Side-chain changes in a minibinder against a Methanosarcinales signal transduction protein

The target was a signal transduction protein from the archaeal order Methanosarcinales, and the sequence used may represent only one of its domains.

Target sequence: MNFTLDDTDNSLLTTGVAGLDVQLGGGIPAGTTLLVLAESGTGAEIFTKQFLYGGLENGEDGYYFSSDHSIPEIREDMKQFGWDVEKYEHTGKANFIDAYNSRFFNVLPSELRNKISAKDFLKQGMDPFNQLKSSLIQNHGTKYRMVIDSISYFLRAYDMNSVIEVIELMSSIGKLSGGLHLILAVKGLHDDLTINTMKHMADGVIELYVKDRASQIERGLVVRKMRGLIVPNRSISFDITPKGIELETTTRVL

The starting design was an 84-residue helical minibinder.

Starting binder sequence: GYTDQEAIAKLEKLFEADPSIYIQMQRVVNLVVDEADLDEALDELIELAVVLAEIGDPNSKAYKKQEKKFNKAVDKAMKDAAAR

Co-folded model of the target and the binder:
Amino acid sequence: MNFTLDDTDNSLLTTGVAGLDVQLGGGIPAGTTLLVLAESGTGAEIFTKQFLYGGLENGEDGYYFSSDHSIPEIREDMKQFGWDVEKYEHTGKANFIDAYNSRFFNVLPSELRNKISAKDFLKQGMDPFNQLKSSLIQNHGTKYRMVIDSISYFLRAYDMNSVIEVIELMSSIGKLSGGLHLILAVKGLHDDLTINTMKHMADGVIELYVKDRASQIERGLVVRKMRGLIVPNRSISFDITPKGIELETTTRVL
Amino acid sequence: GYTDQEAIAKLEKLFEADPSIYIQMQRVVNLVVDEADLDEALDELIELAVVLAEIGDPNSKAYKKQEKKFNKAVDKAMKDAAAR
């Protein structure tokens, strides 16, 4: 690898989420592999896109690996919040890796695979797990962040030890490159052993949750762990607004 | 020449050795909306990438020279797509 051996980079990098950066004392330490563990309905997929876009606006390269949604859908979702990612795509700053359409390639009978054209192969994409591993080992020559949206497909479709090796690779590459890696995992889809193993391997863990109240839904965020920082020992309420996720500055409603 | 299956095999090996080539080809697939333009761009990019695969070593001078040709073809496809 052509990474430097200088480990004095103590920079804090923006999450893209105002209020969260303040709670973290400026942001996330460079080189962090961050697990975002989220209940359904929390807007975690907005968090991942906001995180990516914050990096792009700050001059970083962005890599967004999608296994659950097509690239046009992701563009449209970001556009709803005013996040014009397409300009960054055309300049090569934003790189979307579409594993959503390619995830069925491995289940095709070999007779059908042997009949596809090279162009159809490229339009469908590689096996999603191989795409994830390949994207991690490529040579990153500039500041970057990568989003895995989401790891939950891989936890269902591939053996757990293989997925854990990829998380370890992310952390190792992060320490060498200073790049950020965000892994989104959906809570409740996987057993406790799997989830606790990922929490142990990650450098940072943020949980997003929903709490039903009588006439409203309350969303909260907890920073469980962030290696290299003293983290807040409390949950923080947030709203989903037309500008994205915004942390509330007020005490939770009693 | 080569058959589609030979090209696919070479591309898979190339993508393992140099993932940046795959990422650049995916940019073209994702951003070139017109089907005829995409097919034309992919015909050219596949030809250039097969040569990259045949050279093999991403660190060699020959590979880096061919990679510049490949990247120029990607830039052309992106420019043509933006003009639409």
């Amino acid at each position: 690898m052509n990474f430097t051996l200088d480990d004095t980079d103590n920079s804090l990098l923006t999450t893209g989420v105002a209020g969260l950066d303040v709670q973290l004392g400026g942001g996330i330490p460079a080189g962090t592999t961050l697990l975002v563990l989220a209940e359904s309905g929390t807007g975690a997929e907005i968090f991942t896109k906001q995180f990516l876009y914050g990096g792009l606006e700050n001059g970083e390269d962005g890599y967004y690996f999608s296994s659950d949604h097509s690239i046009p859908e992701i563009r449209e979702d970001m556009k709803q919040f005013g996040w014009d990612v397409e300009k960054y795509e055309h300049t090569g700053k934003a790189n979307f890796i579409d594993a959503y359409n390619s995830r069925f390639f491995n289940v095709l009978p070999s007779e059908l695979r042997n009949k596809i054209s090279a162009k159809d192969f490229l339009k469908q994409g590689m096996d999603p797990f191989n795409q994830l591993k390949s994207s991690l080992i490529q040579n990153h020559g500039t500041k970057y962040r990568m989003v895995i949206d989401s790891i939950s497909y891989f936890l269902r479709a591939y053996d757990m030890n293989s997925v854990i090796e990829v998380i370890e690779l992310m952390s190792s590459i992060g320490k060498l490159s200073g790049g950020l890696h965000l892994i989104l995992a959906v809570k409740g889809l996987h057993d406790d052993l799997t989830i606790n193993t990922m929490k142990h391997m990650a450098d940072g863990v943020i949980e997003l949750y929903v709490k039903d109240r009588a006439s409203q839904i309350e969303r909260g965020l907890v920073v469980r762990k962030m290696r290299g920082l003293i983290v807040p020992n409390r949950s923080i309420s947030f709203d989903i607004t037309p500008k994205g996720i915004e942390l509330e500055t007020t005490t939770r409603v009693l | 020449g080569y058959t589609d299956q030979e090209a696919i095999a070479k591309l898979e090996k190339l993508f393992e050795a140099d993932p940046s080539i795959y990422i650049q080809m995916q940019r073209v697939v994702n951003l070139v909306v017109d089907e005829a333009d995409l097919d034309e761009a992919l015909d050219e990019l596949i030809e250039l990438a097969v040569v990259l695969a045949e050279i093999g070593d991403p660190n060699s001078k020959a590979y880096k020279k061919q990679e510049k040709k490949f990247n120029k073809a990607v830039d052309k496809a992106m420019k043509d797509a933006a003009a639409r």

The site on the target was largely helical. One side ran from N114 to M126 and combined nonpolar residues (A118, F121, L122 and M126) with the lysines K119 and K123. The other was more polar and included R75, E89, H90 and N95, with Q131, S134 and Q138 also lining the site. In the starting design, helix 1 of the binder lay along target A118 and F121, helix 2 reached across to the polar side, and helix 3 faced the lysines.

All structures and effects on binding were computed by a predictive model rather than measured. Each variant was made from, and compared with, the parent sequence, meaning the top-ranked design at that point. Mutated positions always refer to the binder.

The first variant combined L11->F in helix 1 with D39->P in helix 3 and was predicted to be deleterious. Binder L11 had only grazed target L122, whereas the larger phenylalanine rested against both F121 and L122. Binder D39 had lain against target K119 and formed a salt bridge with K123, but proline kept only a faint contact with K119. Target K123 also lost its contacts with binder E35 and L38, although it gained one with V29. Proline has no charge and no backbone NH to donate within a helix, so it may have outweighed any benefit of the added ring, but the two mutations were not tested separately.

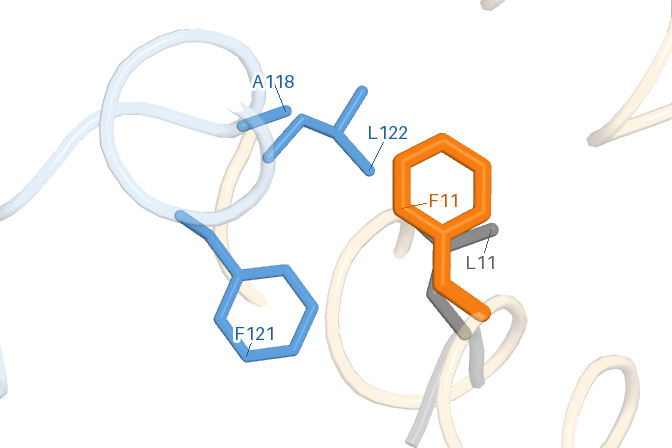
L11->F beside target A118, F121 and L122, with the old side chain in gray, the new one in orange and target residues in blue. In every panel, a dashed line is a polar contact in that particular model; only those that persist from model to model count as bonds in the text.

Y22->F in helix 2 together with L42->W in helix 3 was expected to hurt binding severely. In the parent sequence, Y22 had contacted target M126 and Q131, hydrogen bonding to the backbone of the former as well as to the latter, while L42 had rested against K119 and K123. The variant could not be placed reliably on the target. Phenylalanine lacks the tyrosine hydroxyl and tryptophan needs much more room than leucine, but which change mattered was unresolved.

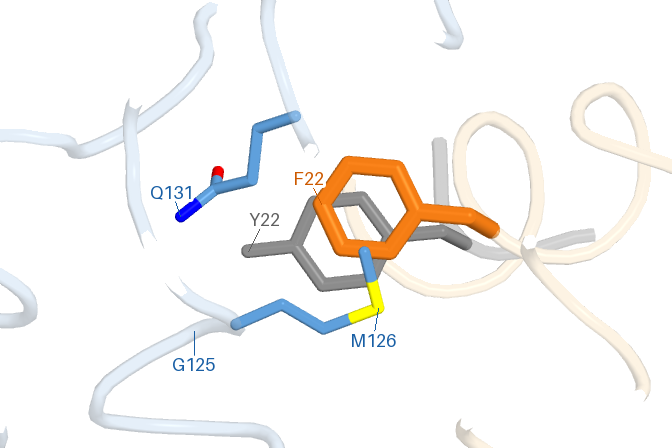
Y22->F shown with target G125, M126 and Q131.

Lengthening an acidic side chain of helix 3 with D43->E was predicted to be neutral. Like aspartate, glutamate lay against target K119 and formed a salt bridge with it. The long, flexible lysine could presumably accommodate either reach. The parent sequence retained D43.

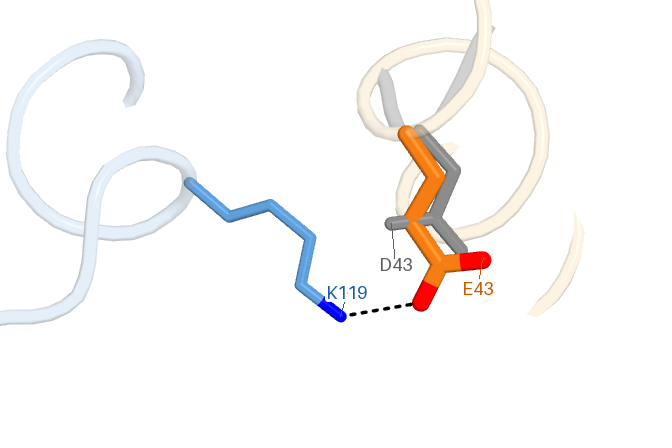
D43->E shown with target K119.

For R27->M in helix 2, the predicted effect was strongly damaging. The arginine had hydrogen bonded to the backbone of target E89 and H90 and lain against G92, and without it the model found no dependable binding arrangement. Methionine is also long and flexible but cannot donate side-chain hydrogen bonds. This suggested that arginine anchored helix 2 through its guanidinium group, which is well suited to backbone carbonyls.

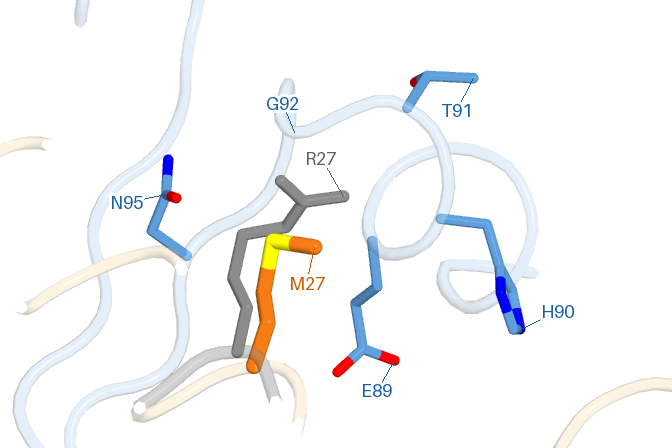
R27->M shown with target E89, H90, T91, G92 and N95.

L31->A, one turn further along helix 2, was expected to hurt. Leucine had rested on target E89 and H90, whereas alanine made no consistent contact. Binder R27 also lost its hydrogen bonds to the backbone of those residues, and binder N30 lost its backbone hydrogen bond to target R75. The leucine therefore appeared to support the surrounding polar contacts, probably by seating this end of the helix against the target.

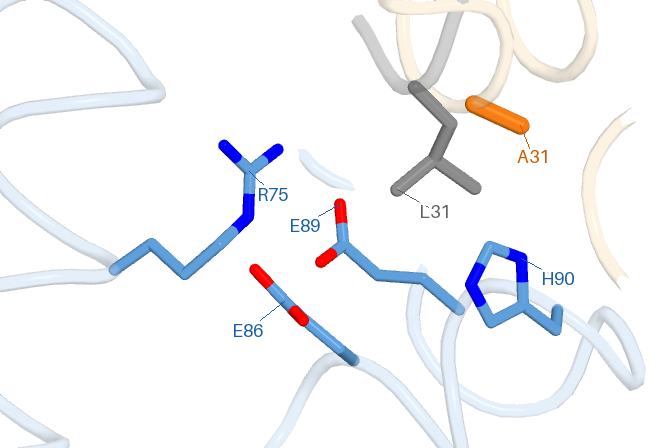
L31->A shown with target R75, E86, E89 and H90.

A variant carrying E12->F in helix 1 and V29->F in helix 2 was predicted to be highly deleterious. Binder E12 had lain against target F121, and V29 had been just within reach of L122 and K123. With both phenylalanines present, the position of the binder became uncertain. A ring in place of the compact valine may have crowded the interface, although a contribution from position 12 could not be excluded.

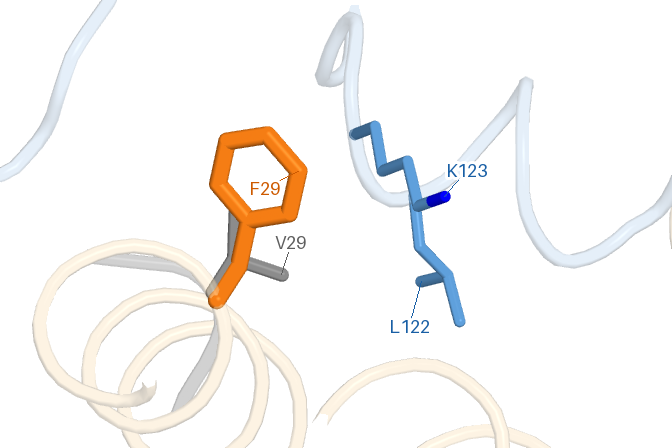
V29->F shown with target L122 and K123, with the variant superposed on the pose of the parent sequence.

D43->N was predicted to be tolerated, with essentially no change in binding. Asparagine stayed against target K119 and replaced the salt bridge with a hydrogen bond. Taken with the glutamate variant, this indicated that a polar partner for the lysine was sufficient here, with or without a charge. The mutation was not carried forward.

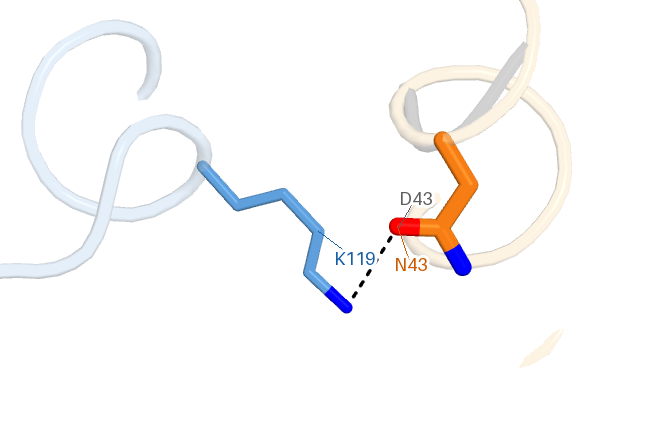
D43->N shown with target K119.

Introducing L42->Q in helix 3 had a damaging predicted effect. Leucine had spanned target K119 and K123. Glutamine remained against K119 and hydrogen bonded to its backbone, but no longer lay on K123. Binder L38 also left K123, the salt bridge from D39 moved from K123 to K119, and Y22 lost its hydrogen bond to the backbone of target M126. Much of a lysine side chain is hydrocarbon, and a nonpolar residue at position 42 probably suited that surface better than an amide did.

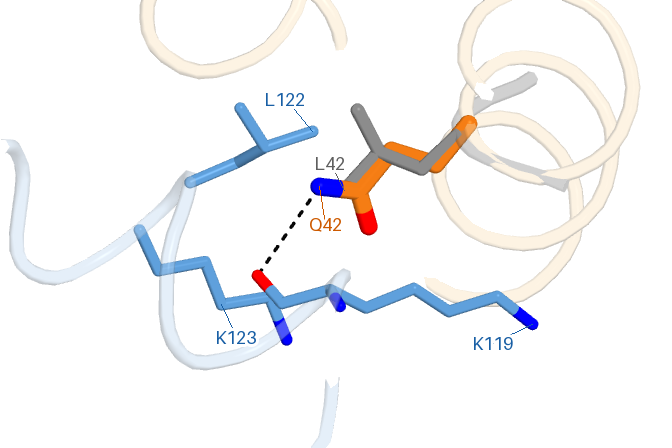
L42->Q shown with target K119, L122 and K123.

The pairing of I46->L in helix 3 with M78->L in helix 4 was predicted to be beneficial, and this variant became the parent sequence. Binder I46 had contacted target A118, K119 and L122, of which leucine kept A118 and L122. Position 78 only skimmed target H90 both before and after. Elsewhere, binder L11 settled against target F121, L31 reached E86, and D39 switched its salt bridge from K123 to K119. Binder Y22 and Q26 lost their hydrogen bonds to the backbone of target M126 and L122, respectively. Leucine favors helices more than the beta-branched isoleucine does and may have allowed a better fit, but the contacts gave no clear explanation, and neither mutation could be credited alone.

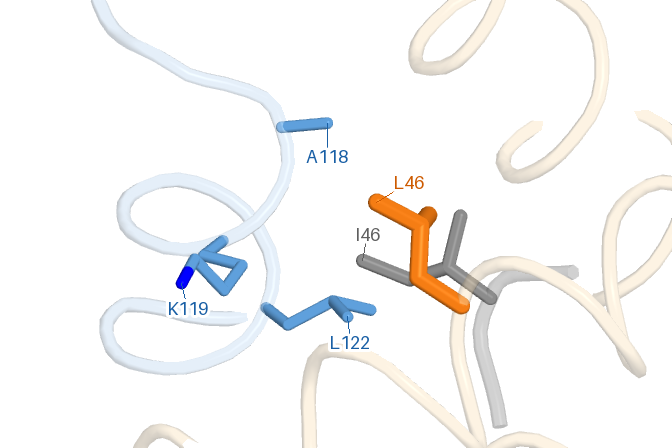
I46->L shown with target A118, K119 and L122.

Y22->M in helix 2 was expected to help, and it was carried forward as well. In the parent sequence, the tyrosine had rested on target G125, M126 and Q131. Methionine kept Q131 and reached S134 instead of the other residues. The salt bridge from binder D39 returned to target K123, while that from E35 was lost. A slimmer, flexible side chain may have fitted this surface more easily than a rigid ring. The result also indicated that the tyrosine hydroxyl was dispensable, at least in this background.

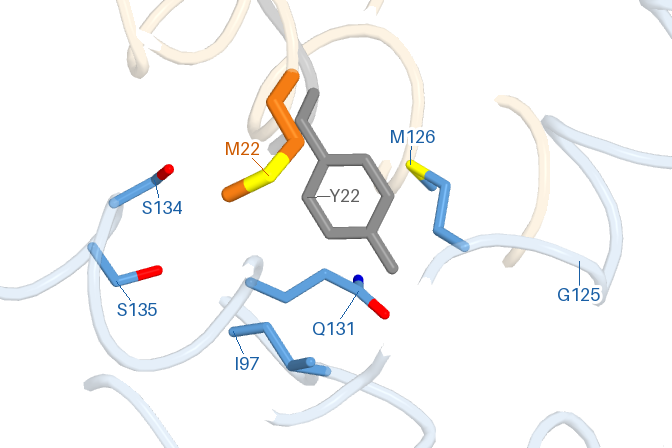
Y22->M shown with target I97, G125, M126, Q131, S134 and S135.

With L78->R in helix 4, binding was predicted to suffer greatly. Leucine had made only marginal contact with target H90, and arginine formed a hydrogen bond to its backbone. However, binder R27 lost its own hydrogen bonds to the backbone of E89 and H90. The two arginines plausibly competed for the same site or repelled one another, so that a new bond came at the expense of an existing anchor.

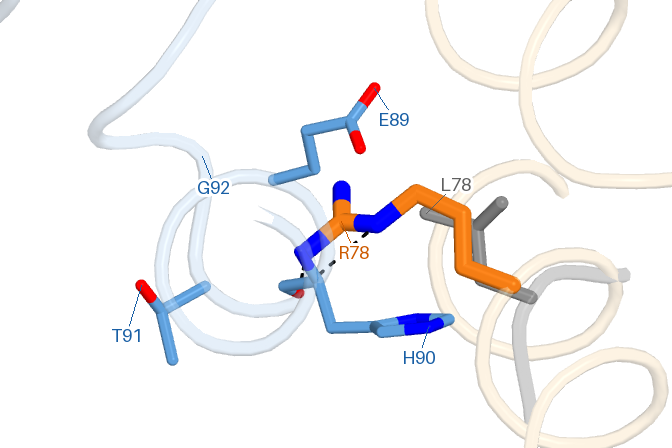
L78->R shown with target E89, H90, T91 and G92.

I8->W in helix 1, combined with L31->Y in helix 2, was predicted to be severely damaging. Binder I8 had sat against target A118 and F121, and L31 against E89 and H90. No trustworthy arrangement of the complex emerged for the variant. Both mutations put large aromatic groups where aliphatic side chains already met the target, so crowding at either position was a reasonable explanation.

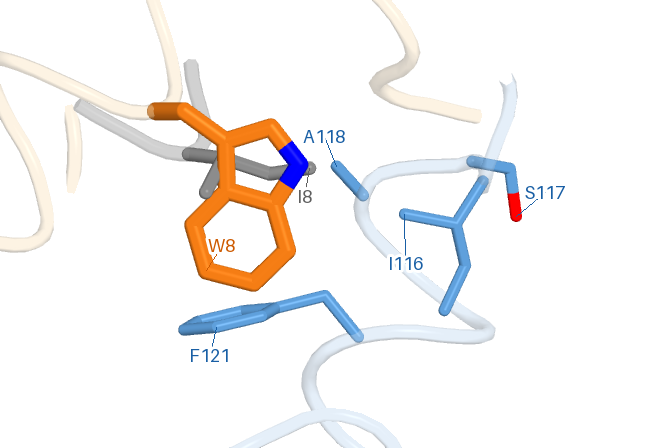
I8->W shown with target I116, S117, A118 and F121, with the variant superposed on the pose of the parent sequence.

The variant with A7->V in helix 1 and Q26->E in helix 2 was expected to hurt substantially. Valine turned a slight contact with target A118 into a firmer one. Binder Q26 had lain loosely among target F96, L122, M126 and Q131, and glutamate rested against M126. These contacts did not account for the decline. Placing a charge in partly nonpolar surroundings may have been costly, as may putting a beta-branched residue in helix 1.

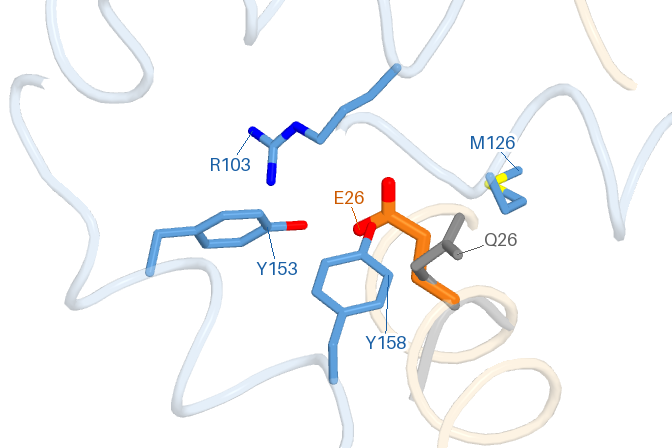
Q26->E shown with target R103, M126, Y153 and Y158, with the parent binder superposed on the pose of the variant.

Two mutations in helix 1, D4->S and I8->V, were together predicted to be deleterious. Binder D4 had lain on target S117 and hydrogen bonded to the backbone of A118, whereas serine only brushed K115, I116 and S117. Valine kept the contact with target F121 but not that with A118. Binder Q5 also lost its hydrogen bonds to the backbone of target N114 and I116. The shorter side chains apparently loosened the start of the helix, though their individual shares were unknown.

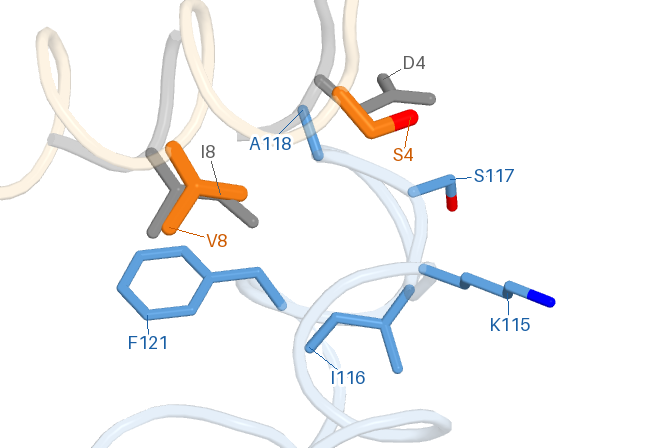
I8->V and D4->S shown with target K115, I116, S117, A118 and F121.

Truncation by I23->A in helix 2 was predicted to be strongly deleterious. Isoleucine had fitted against target N95, which alanine scarcely reached. Binder E35 and D39 gained salt bridges to target K123 and K119, respectively, but these did not compensate. The size of the effect suggested that isoleucine filled space that mattered, even though its main partner was polar.

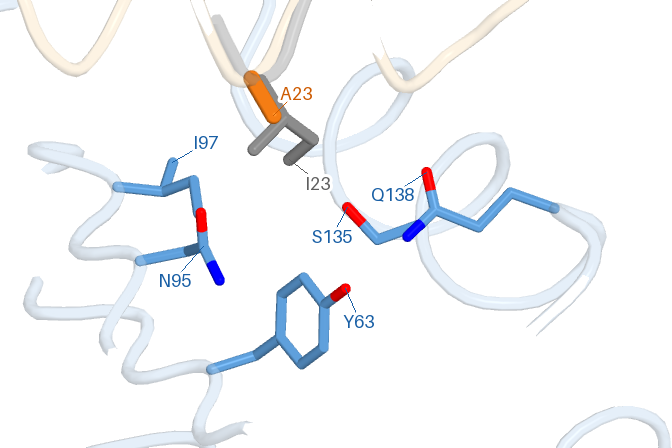
I23->A shown with target Y63, N95, I97, S135 and Q138.

E12->K with E16->D, both in helix 1, had a neutral predicted effect and was not adopted. Lysine lay against target F121 as glutamate had, which suggested that this contact relied on the hydrocarbon part of the side chain rather than its charge. Position 16 remained peripheral, exchanging a faint contact with target I137 for one with S134.

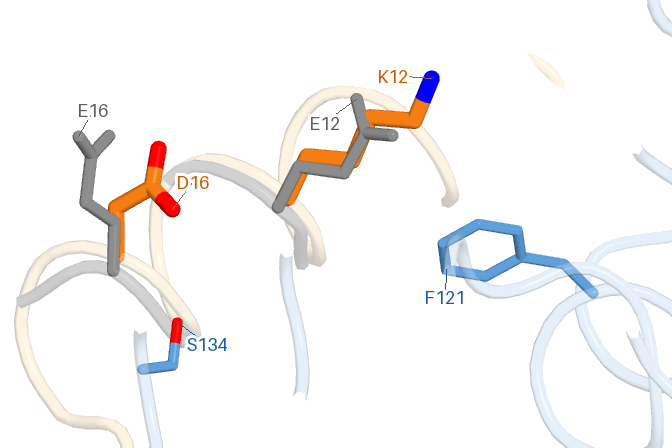
E12->K and E16->D shown with target F121 and S134.

When I8->V in helix 1 was paired with L46->F in helix 3, the result was expected to hurt markedly. Valine here kept contact with both target A118 and F121, and phenylalanine rested on A118 as leucine had. Binder M22 gained a contact with target M126, but Q5 no longer lay against N114 or hydrogen bonded to the backbone of I116. Both variants containing V8 thus weakened the contacts of Q5, which hinted at a role for isoleucine in positioning helix 1. The ring at position 46 may also have been too bulky, but neither mutation was isolated.

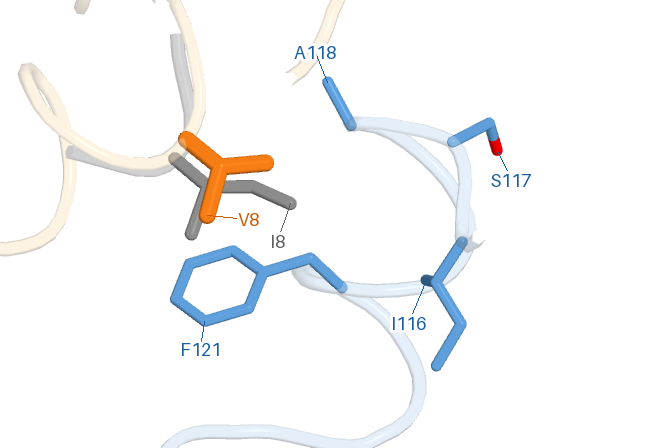
I8->V shown with target I116, S117, A118 and F121.

F15->Y in helix 1 and R27->Y in helix 2 were jointly predicted to be very damaging. Binder F15 had rested on target L122 and M126, and R27 had lain on G92 while bonding to the backbone of E89 and H90. The model could not settle on a placement for this variant. Loss of the arginine was a likely cause, given the earlier result with methionine, although a hydroxyl added to the nonpolar contact at position 15 could also have contributed.

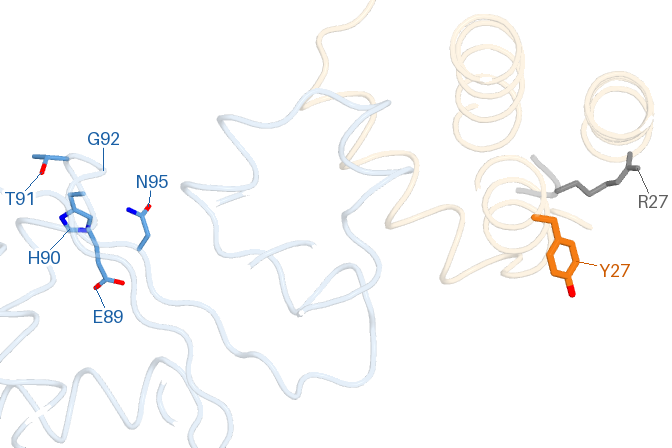
R27->Y shown with target E89, H90, T91, G92 and N95.

The best design overall carried Y22->M, I46->L and M78->L. It was predicted to bind far better than the starting design, and its interface was modelled with confidence.

Final binder sequence: GYTDQEAIAKLEKLFEADPSIMIQMQRVVNLVVDEADLDEALDELLELAVVLAEIGDPNSKAYKKQEKKFNKAVDKALKDAAAR

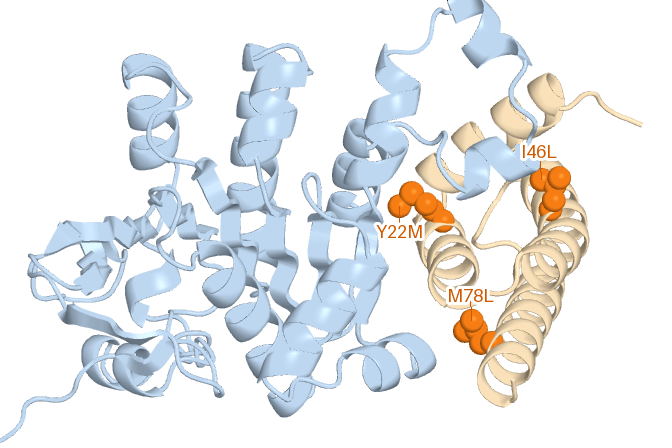
The final complex, with the target in pale blue, the binder in pale orange and side chains that differ from the starting design as orange spheres.

On the polar side of this target, the predictions favored an arginine at binder position 27 to hydrogen bond with the backbone of target E89 and H90, supported by substantial aliphatic side chains at positions 23 and 31. Methionine was preferred to tyrosine at position 22, beside target Q131 and S134. On the other side, the favored design covered target A118, F121, L122 and M126 with binder I8, L11, F15, M25 and L46, and placed the nonpolar L42 against the lysines. Binder D4, Q5 and N30 added hydrogen bonds to the target backbone. There was more freedom at position 43, where aspartate, glutamate and asparagine all served, and at positions 12 and 16, which accepted lysine and aspartate together.

The predictions argued against replacing R27, placing a competing arginine at position 78, trimming I23 or L31 to alanine, or making position 42 polar. On the weaker evidence of paired mutations, they also disfavored new large aromatic residues within the interface, shorter side chains at positions 4 and 8, glutamate at position 26 and proline at position 39. Overall, they favored well-fitted aliphatic side chains around the existing backbone hydrogen bonds over added bulk or additional salt bridges.